# A nanobody on the C-terminal helix-turn-helix domain of PucR

## The target and its site

The target is the C-terminal helix-turn-helix domain of a PucR protein from Mycobacteriales, possibly one domain of a longer chain. Helix-turn-helix domains are best known for binding DNA. The binder is a nanobody of 122 residues. All the structures here are computed models, and whether a mutation raised, lowered or preserved binding was also judged by computation, not at the bench.

Target sequence: MLDTLGPLASDTANDARLRETLRVFLQAGSSYTAAAEKLLLHPNSVRYRVNRAIERRARPIGEDRLEVELALLACKHFQQAVLQAG

Starting nanobody: QVQLQESGGGSVQAGGSLKLSCAASGRTSSFTVLGWFRQAPGQDREFVATILRERLIYYADSVKGRFTISRDNAKNTGYLQMNSLKPEDTAVYYCAAIMRDPRNSGEYKPYWGQGTQVTVSS

A model of the two together, with the target as the first chain:
């Protein structure tokens, strides 16, 4: 997980929030509006958290989009077992 | 209802090998994520290995170079080949999977097996 998500794989409340926002955003076809509806947030809040998640990861999401989506999914469902101590 | 069943556990001397299997049954799709975890008495469940779809593989540092995770999509089965086993590898091993719900293509759900005991004697 650390190789794909970097610091974003940390076991902290803030990183968990960023991971979930990014996961929903990517699954929604990179749509701030669609992700905002699913997360019950304003689209500007989604944009802010997505930018923070990418910054926390320390690299843009490009050709590795599928790897990022799958890593986020694993963090969501396997939780502390795959997360890095924060 | 999806069920995961581990097999291949048992007792082995240090330096030996075991191959664990995790078979999915019920109304299943392909594994999206397959993982192996372990738990020794008195300790928290520990990550061992994951394979994301067919290609992206992660290992815990303690097992790198000794364990290999794989999957067979046609059999809907995952595997953990464990070589150069050490007494420290003694634990109950659990397979876990994340699969799409057949009734909702946008929803992923996690499933866990019941566990299989691995005992490594010195």

Residues are numbered sequentially along each chain, not by an antibody scheme.

The site on the target is mostly greasy. L70, A71, L73, A74 and F78 offer nonpolar surface in helical sequence, with E67 and H77 as polar neighbours. M1, A81 and V82 add nonpolar surface from loops, while T4, Q27 and K38 lie in other helical parts of the site.

In the starting model, the nanobody covered this surface with all three CDRs and part of its framework. V33 in CDR1 and A96 in CDR3 lay against target F78, and I98 in CDR3 reached L73, H77 and F78. In CDR2, L52 and R53 met L70, L56 met E67, and Y58 touched M1 and hydrogen-bonded to T4. Y108 and P110 in CDR3 contacted L73 and H77 respectively. Framework residues F37, F47 and W112 covered the F78, A81 and V82 end.

## CDR2 and CDR3 over L70 and H77

The first mutant was R53->M/I98->Q. Versus the starting nanobody, it was predicted to be much the weaker binder, so the parent stayed. R53 had rested on target L70, and I98 had filled a pocket formed by L73, H77 and F78. Neither new side chain could be placed reliably in the model. A likely reason is that glutamine put a polar amide where a nonpolar side chain had been buried, though the two mutations were not separated.

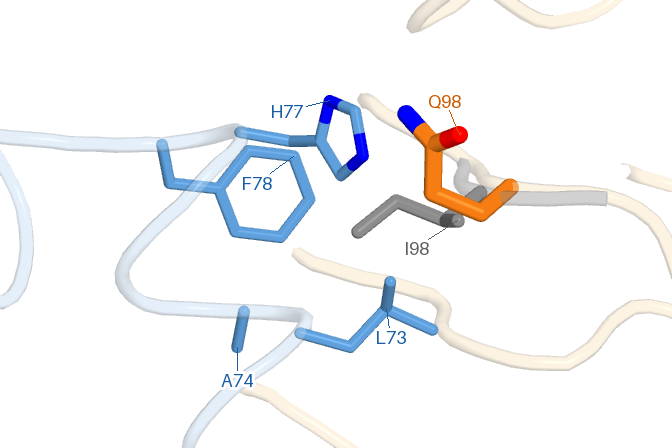
I98->Q near target residues L73, A74, H77 and F78, with the variant laid onto the earlier design's pose; the old side chain is gray, the new one orange and the target's residues blue. Each close-up shows one of several predicted models, with close polar atoms joined by dashes; the text counts only contacts that most of the models share.

Next came L52->F, which was predicted to loosen the binder's hold on the target, and the parent was kept. L52, in CDR2, had lain against target L70. Phenylalanine is also nonpolar, so greasiness alone was not enough; its larger, flat ring probably suited the space less well. The model gave no dependable position for it, so this remains a guess.

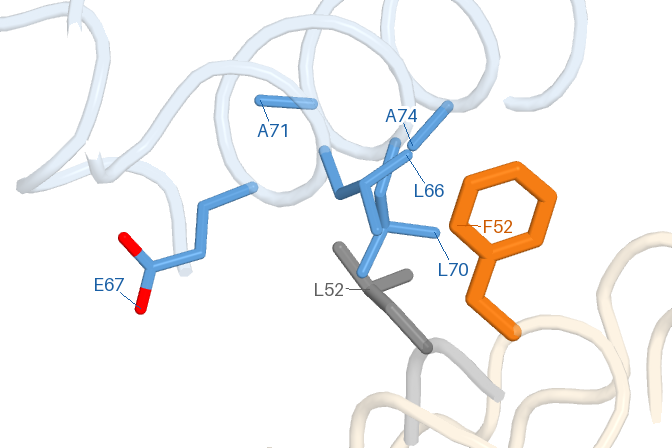
L52->F near target residues L66, E67, L70, A71 and A74.

R53->S/G106->T paired CDR2 with CDR3. The computed binding was about equal to the parent's, and the parent was retained. S53 almost lost touch with target L70, as expected of a much shorter side chain. At position 106, where glycine had made no steady contact, the backbone of T106 now hydrogen-bonded to target Q27. F47 gained A81 and L52 gained M1, while F37 lost V82. These gains and losses may have offset one another.

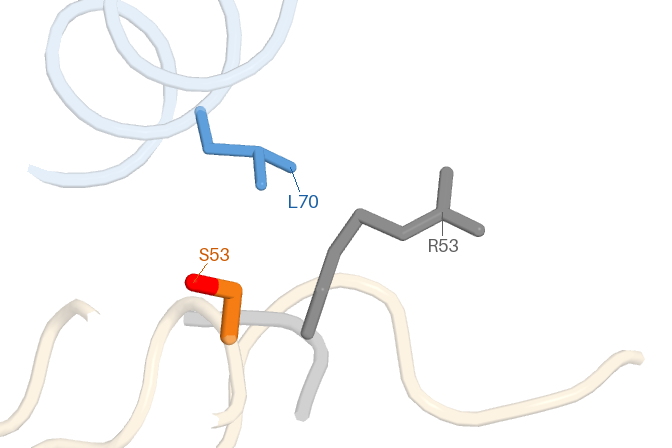
R53->S near target residue L70, with the old binder laid onto the new pose.

With Y58->P/P110->N, predicted binding again came out about level with the parent, which was not replaced. Y58, in CDR2, had touched M1 and hydrogen-bonded to T4; P58 gave up that hydrogen bond and had only marginal contact with M1. In CDR3, N110 kept P110's contact with target H77 and added a hydrogen bond to it. The unchanged R53 also formed a salt bridge with E67. The new polar contacts may have paid for those lost at position 58.

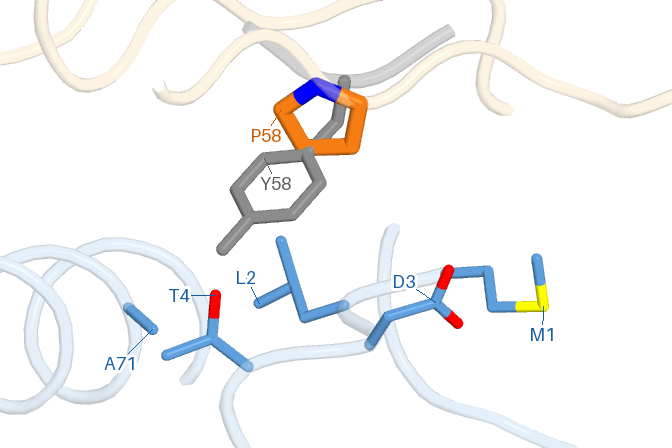
Y58->P near target residues M1, L2, D3, T4 and A71.

R53->N/P102->S, when placed in the parent, was predicted to leave binding where it was, and the mutant was not adopted. N53 still lay against target L70, as R53 had. Position 102, in CDR3, made no steady contact with either residue. L52 picked up M1. With the main contact at 53 preserved, little change is unsurprising, and it suggests that arginine's charge was not essential there.

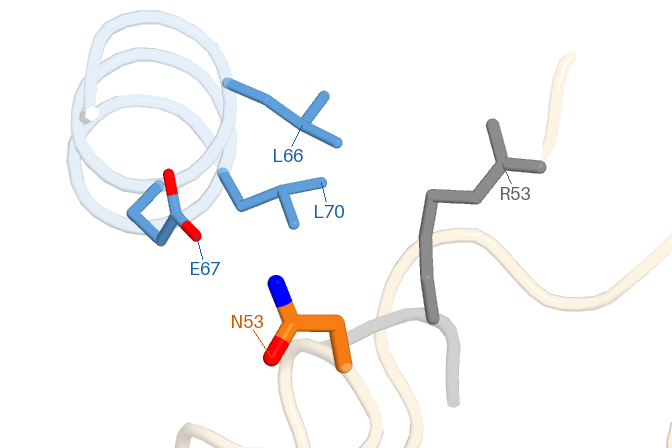
R53->N near target residues L66, E67 and L70.

## The CDR2 core, CDR1 and the Y58 corner

L52->V was expected to weaken binding, and the parent stayed in place. This mutation trimmed the side chain that had covered target L70, and the model could not settle the valine's position. Valine is nonpolar but shorter than leucine, so it probably filled the space less completely. Taken with L52->F, the result suggests that size matters here as well as polarity.

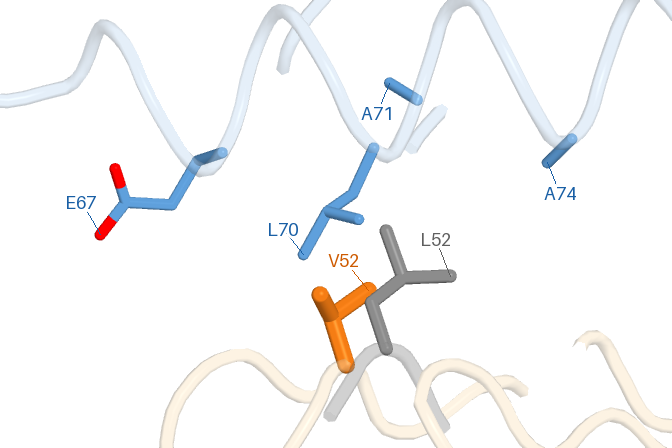
L52->V near target residues E67, L70, A71 and A74.

T32->V gave no predicted shift in binding, and the parent was retained. T32 sits in CDR1 and had only grazed target L70 and L73. V32 made firmer contact with L70, as a nonpolar side chain might, but the added contact brought no computed benefit. The contacts do not explain why.

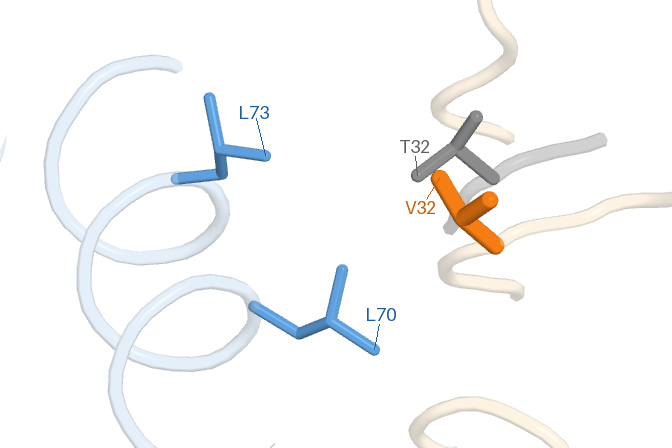
T32->V near target residues L70 and L73.

Y58->D/I98->R was modelled as the weaker binder versus the parent, which was kept. The mutations removed the tyrosine that met M1 and T4 and the isoleucine that met L73, H77 and F78. Neither replacement had a trustworthy position. Both put a charge where the parent had an uncharged side chain in contact with the target, a probable cost, but the share belonging to each is unknown.

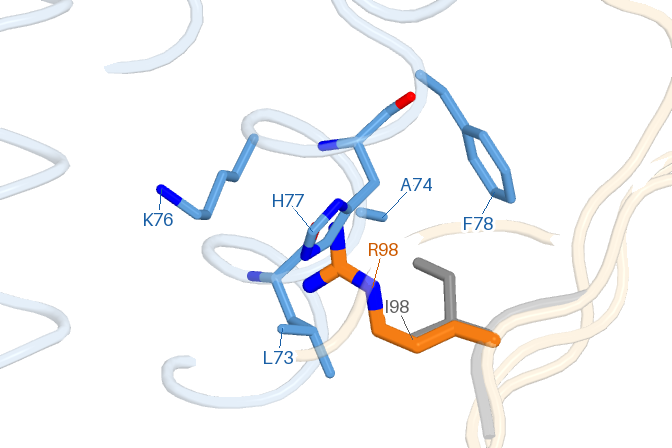
I98->R near target residues L73, A74, K76, H77 and F78, with the variant laid onto the earlier design's pose.

L52->N/Y58->F also left the binder with a looser predicted hold, and the parent went forward unchanged. N52 replaced a greasy side chain at L70 with a polar amide. F58 kept an aromatic ring but lacked the hydroxyl of Y58, and so could not reproduce its side-chain hydrogen bond to T4. Either change could have contributed; neither new side chain was placed with any certainty.

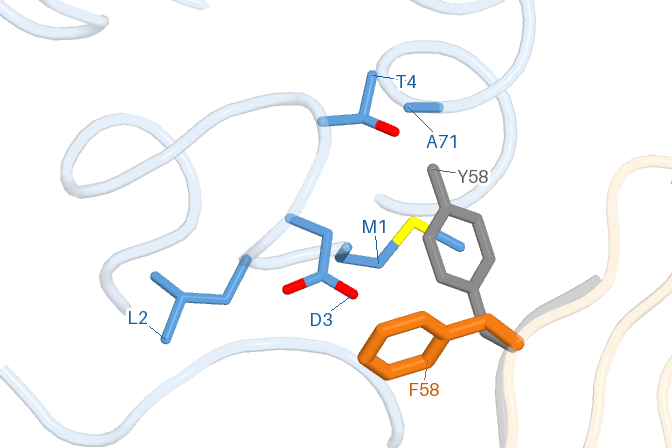
Y58->F near target residues M1, L2, D3, T4 and A71, with the variant laid onto the earlier design's pose.

## CDR1 and CDR3 around F78

V33->I/G106->T was predicted to bind more strongly than the parent, and it became the new parent. V33, in the middle of the interface, had touched only F78 on the target. I33, one carbon larger, reached L70, L73, A74 and F78. The backbone of T106 hydrogen-bonded to target Q27, and L52 gained M1. The wider nonpolar contact is a plausible source of the gain, but the pair was modelled together. G106->T had also appeared in the neutral R53->S pair, so its own effect is unresolved.

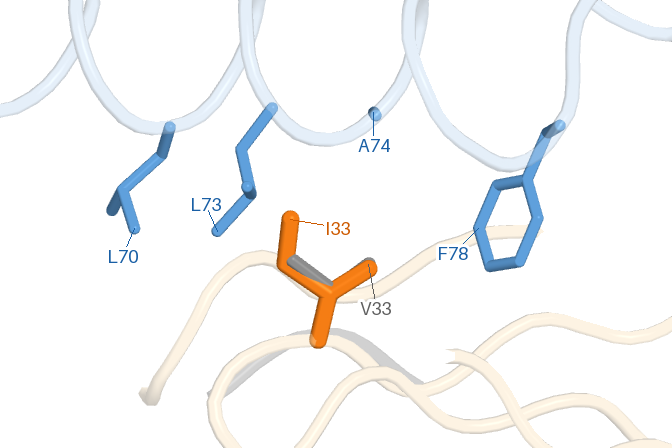
V33->I near target residues L70, L73, A74 and F78.

P110->L, made in that new parent, brought a predicted improvement in binding and was carried forward in turn. P110, late in CDR3, had met target H77 alone. L110 kept H77 and extended to F78, while F47 gained contact with A81. As a single mutation, this one can be credited with the change. The likeliest reason is the additional nonpolar contact with F78.

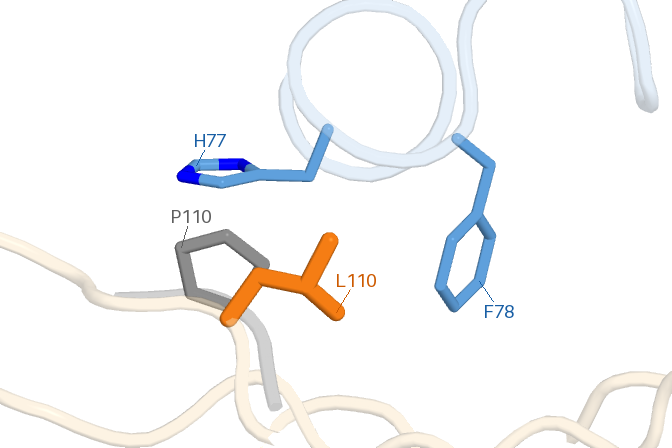
P110->L near target residues H77 and F78.

## CDR2 at E67 and the start of the target chain

With G35->L/L56->Y, computed binding came out far weaker than for the parent, which therefore stayed. Both new side chains gained contacts: L35, in CDR1, met F78, and Y56, in CDR2, met L66, E67 and L70 where L56 had met only E67. Y58 also formed a hydrogen bond to E67. But the whole pose shifted. I33 lost F78, and F47 lost both A81 and V82. The added bulk may have displaced the binder, though the model cannot say which mutation was responsible.

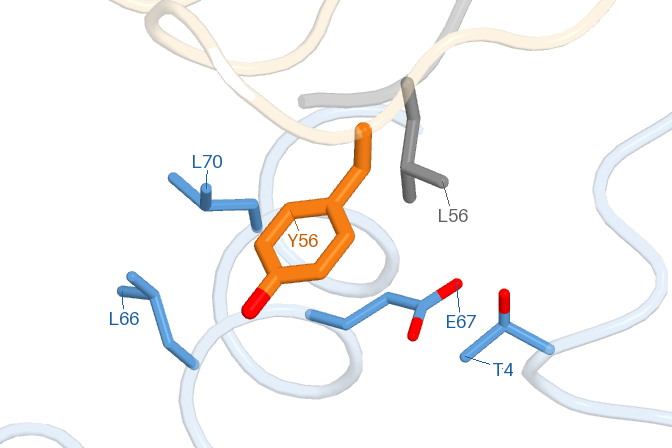
L56->Y near target residues T4, L66, E67 and L70.

The consequence of Y58->K was a large predicted loss of binding, and the parent was kept. Y58 had touched M1 and hydrogen-bonded to T4. K58 formed a salt bridge with target D3 instead, a reasonable pairing of opposite charges. Meanwhile F47 lost A81, and T106 lost its backbone hydrogen bond to Q27. The new salt bridge apparently did not make up for the lost contacts.

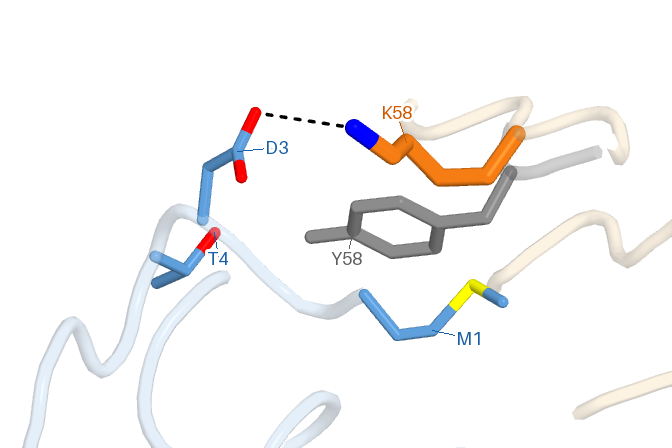
Y58->K near target residues M1, D3 and T4.

## CDR1 and the edge of CDR2

F31->I/R53->S was judged the stronger binder versus the parent, and it took over as the parent. Position 31, in CDR1, made no steady target contact before or after. S53 only grazed L70, where R53 had rested. The gains appeared at unchanged residues: I33 added L70 and L52 added A74. A small adjustment of the loops could account for this, but the contacts do not show what caused it, and the two mutations cannot be told apart.

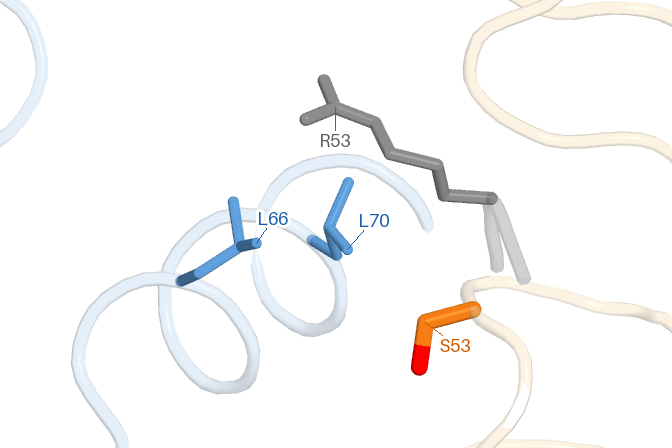
R53->S near target residues L66 and L70.

I33->L, when placed in this parent, was predicted to shift binding strongly in the unfavorable direction, so I33 was retained. Leucine has the same number of carbons as isoleucine but branches at a different point. L33 still met L70, L73 and A74 on the target but lost F78. That lost contact may be part of the explanation, though it seems a small difference for so large an effect.

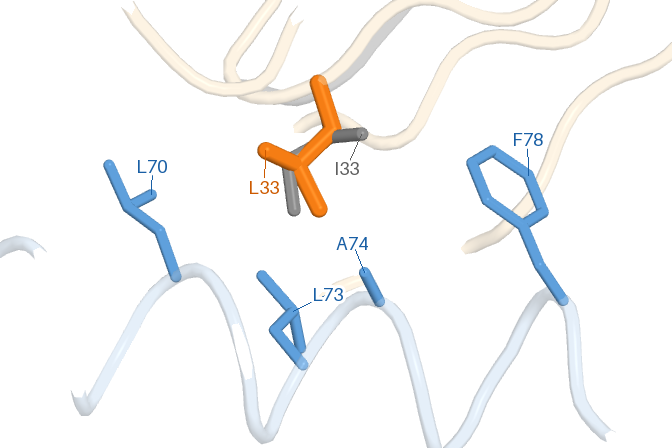
I33->L near target residues L70, L73, A74 and F78.

## CDR3 beside H77, with CDR2 alongside

T106->N/L110->D resulted in weaker predicted binding, and the parent was not replaced. N106 kept the backbone hydrogen bond to Q27. D110 still touched H77 and gained a hydrogen bond to it, but lost F78; W112 made contact with F78 instead. Exchanging a greasy side chain for a charged one beside F78 is the likelier cost, since the backbone bond at 106 survived.

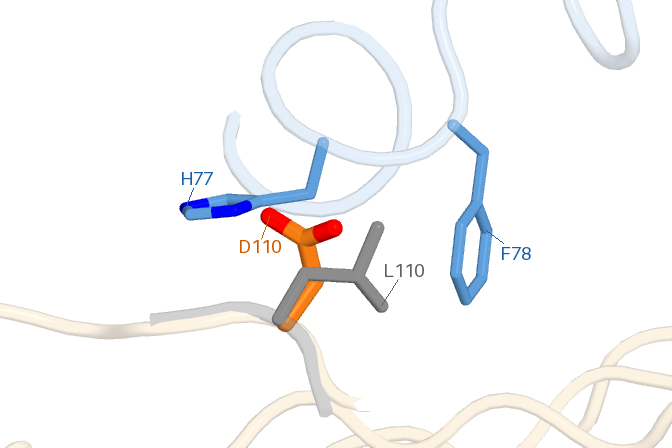
L110->D near target residues H77 and F78.

L52->F/L110->I left the binder with a much looser modelled hold than the parent's, and the parent stood. By now L52 met M1, L70, A71 and A74 on the target. F52 kept all of these except M1. I110 retained both of L110's partners, H77 and F78. The poor fit of phenylalanine at 52 is a reasonable suspect, given the earlier single mutant, but a contribution from I110 cannot be excluded.

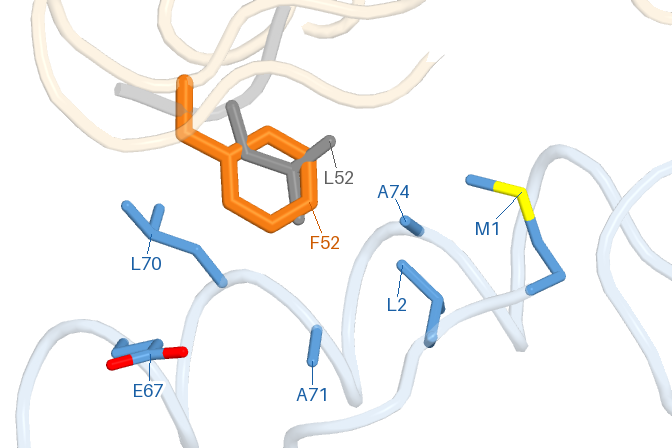
L52->F near target residues M1, L2, E67, L70, A71 and A74.

## The assembled interface

The best design was therefore the parent that emerged from F31->I/R53->S. It differs from the starting nanobody by F31->I, V33->I, R53->S, G106->T and P110->L, and its predicted binding is far stronger than the starting design's. In its model, R55 also forms a salt bridge with target E67.

Best design: QVQLQESGGGSVQAGGSLKLSCAASGRTSSITILGWFRQAPGQDREFVATILSERLIYYADSVKGRFTISRDNAKNTGYLQMNSLKPEDTAVYYCAAIMRDPRNSTEYKLYWGQGTQVTVSS

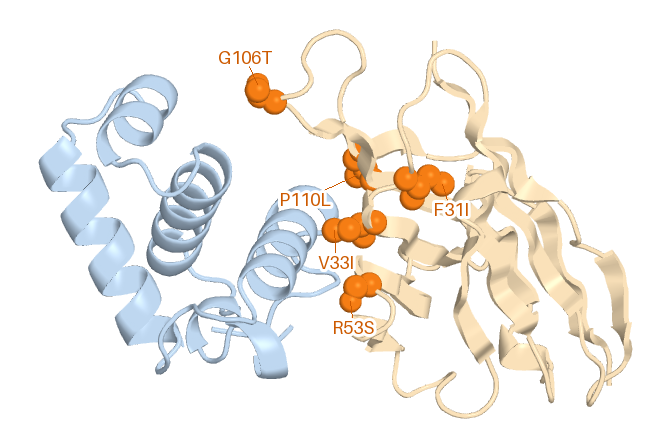
The whole final complex, with the target pale blue, the binder pale orange and the side chains that differ from the start shown as orange spheres.

## What this target wants from a binder

The predictions favor a nonpolar core of closely matched shape against L70, L73, A74 and F78. Position 33 is central to it: isoleucine was favored over leucine in a direct comparison, and it arrived in place of valine as part of an improved pair. Position 52 wants leucine. Phenylalanine and valine each looked worse alone, and asparagine did so in a pair. Position 98 is best left as isoleucine, since glutamine and arginine both appeared in weaker pairs, though neither was tested alone.

At position 110, leucine was favored over proline for reaching both H77 and F78. Asparagine was tolerated in a pair, while aspartate and isoleucine appeared only in weaker pairs, so their own effects are less certain. Tyrosine is the safest choice at 58, where it serves M1 and T4. Lysine was much worse alone, and phenylalanine and aspartate sat in weaker pairs, but proline was tolerated alongside P110->N.

The edge is more forgiving. Position 53 accepted serine or asparagine in neutral pairs, and serine in an improved one. Threonine at 106 is compatible with a backbone hydrogen bond to Q27, but its separate value is unproven. The predictions advise against placing polar or charged groups over the greasy centre, and against assuming that a new contact, even a salt bridge, will repay a disturbed fit elsewhere.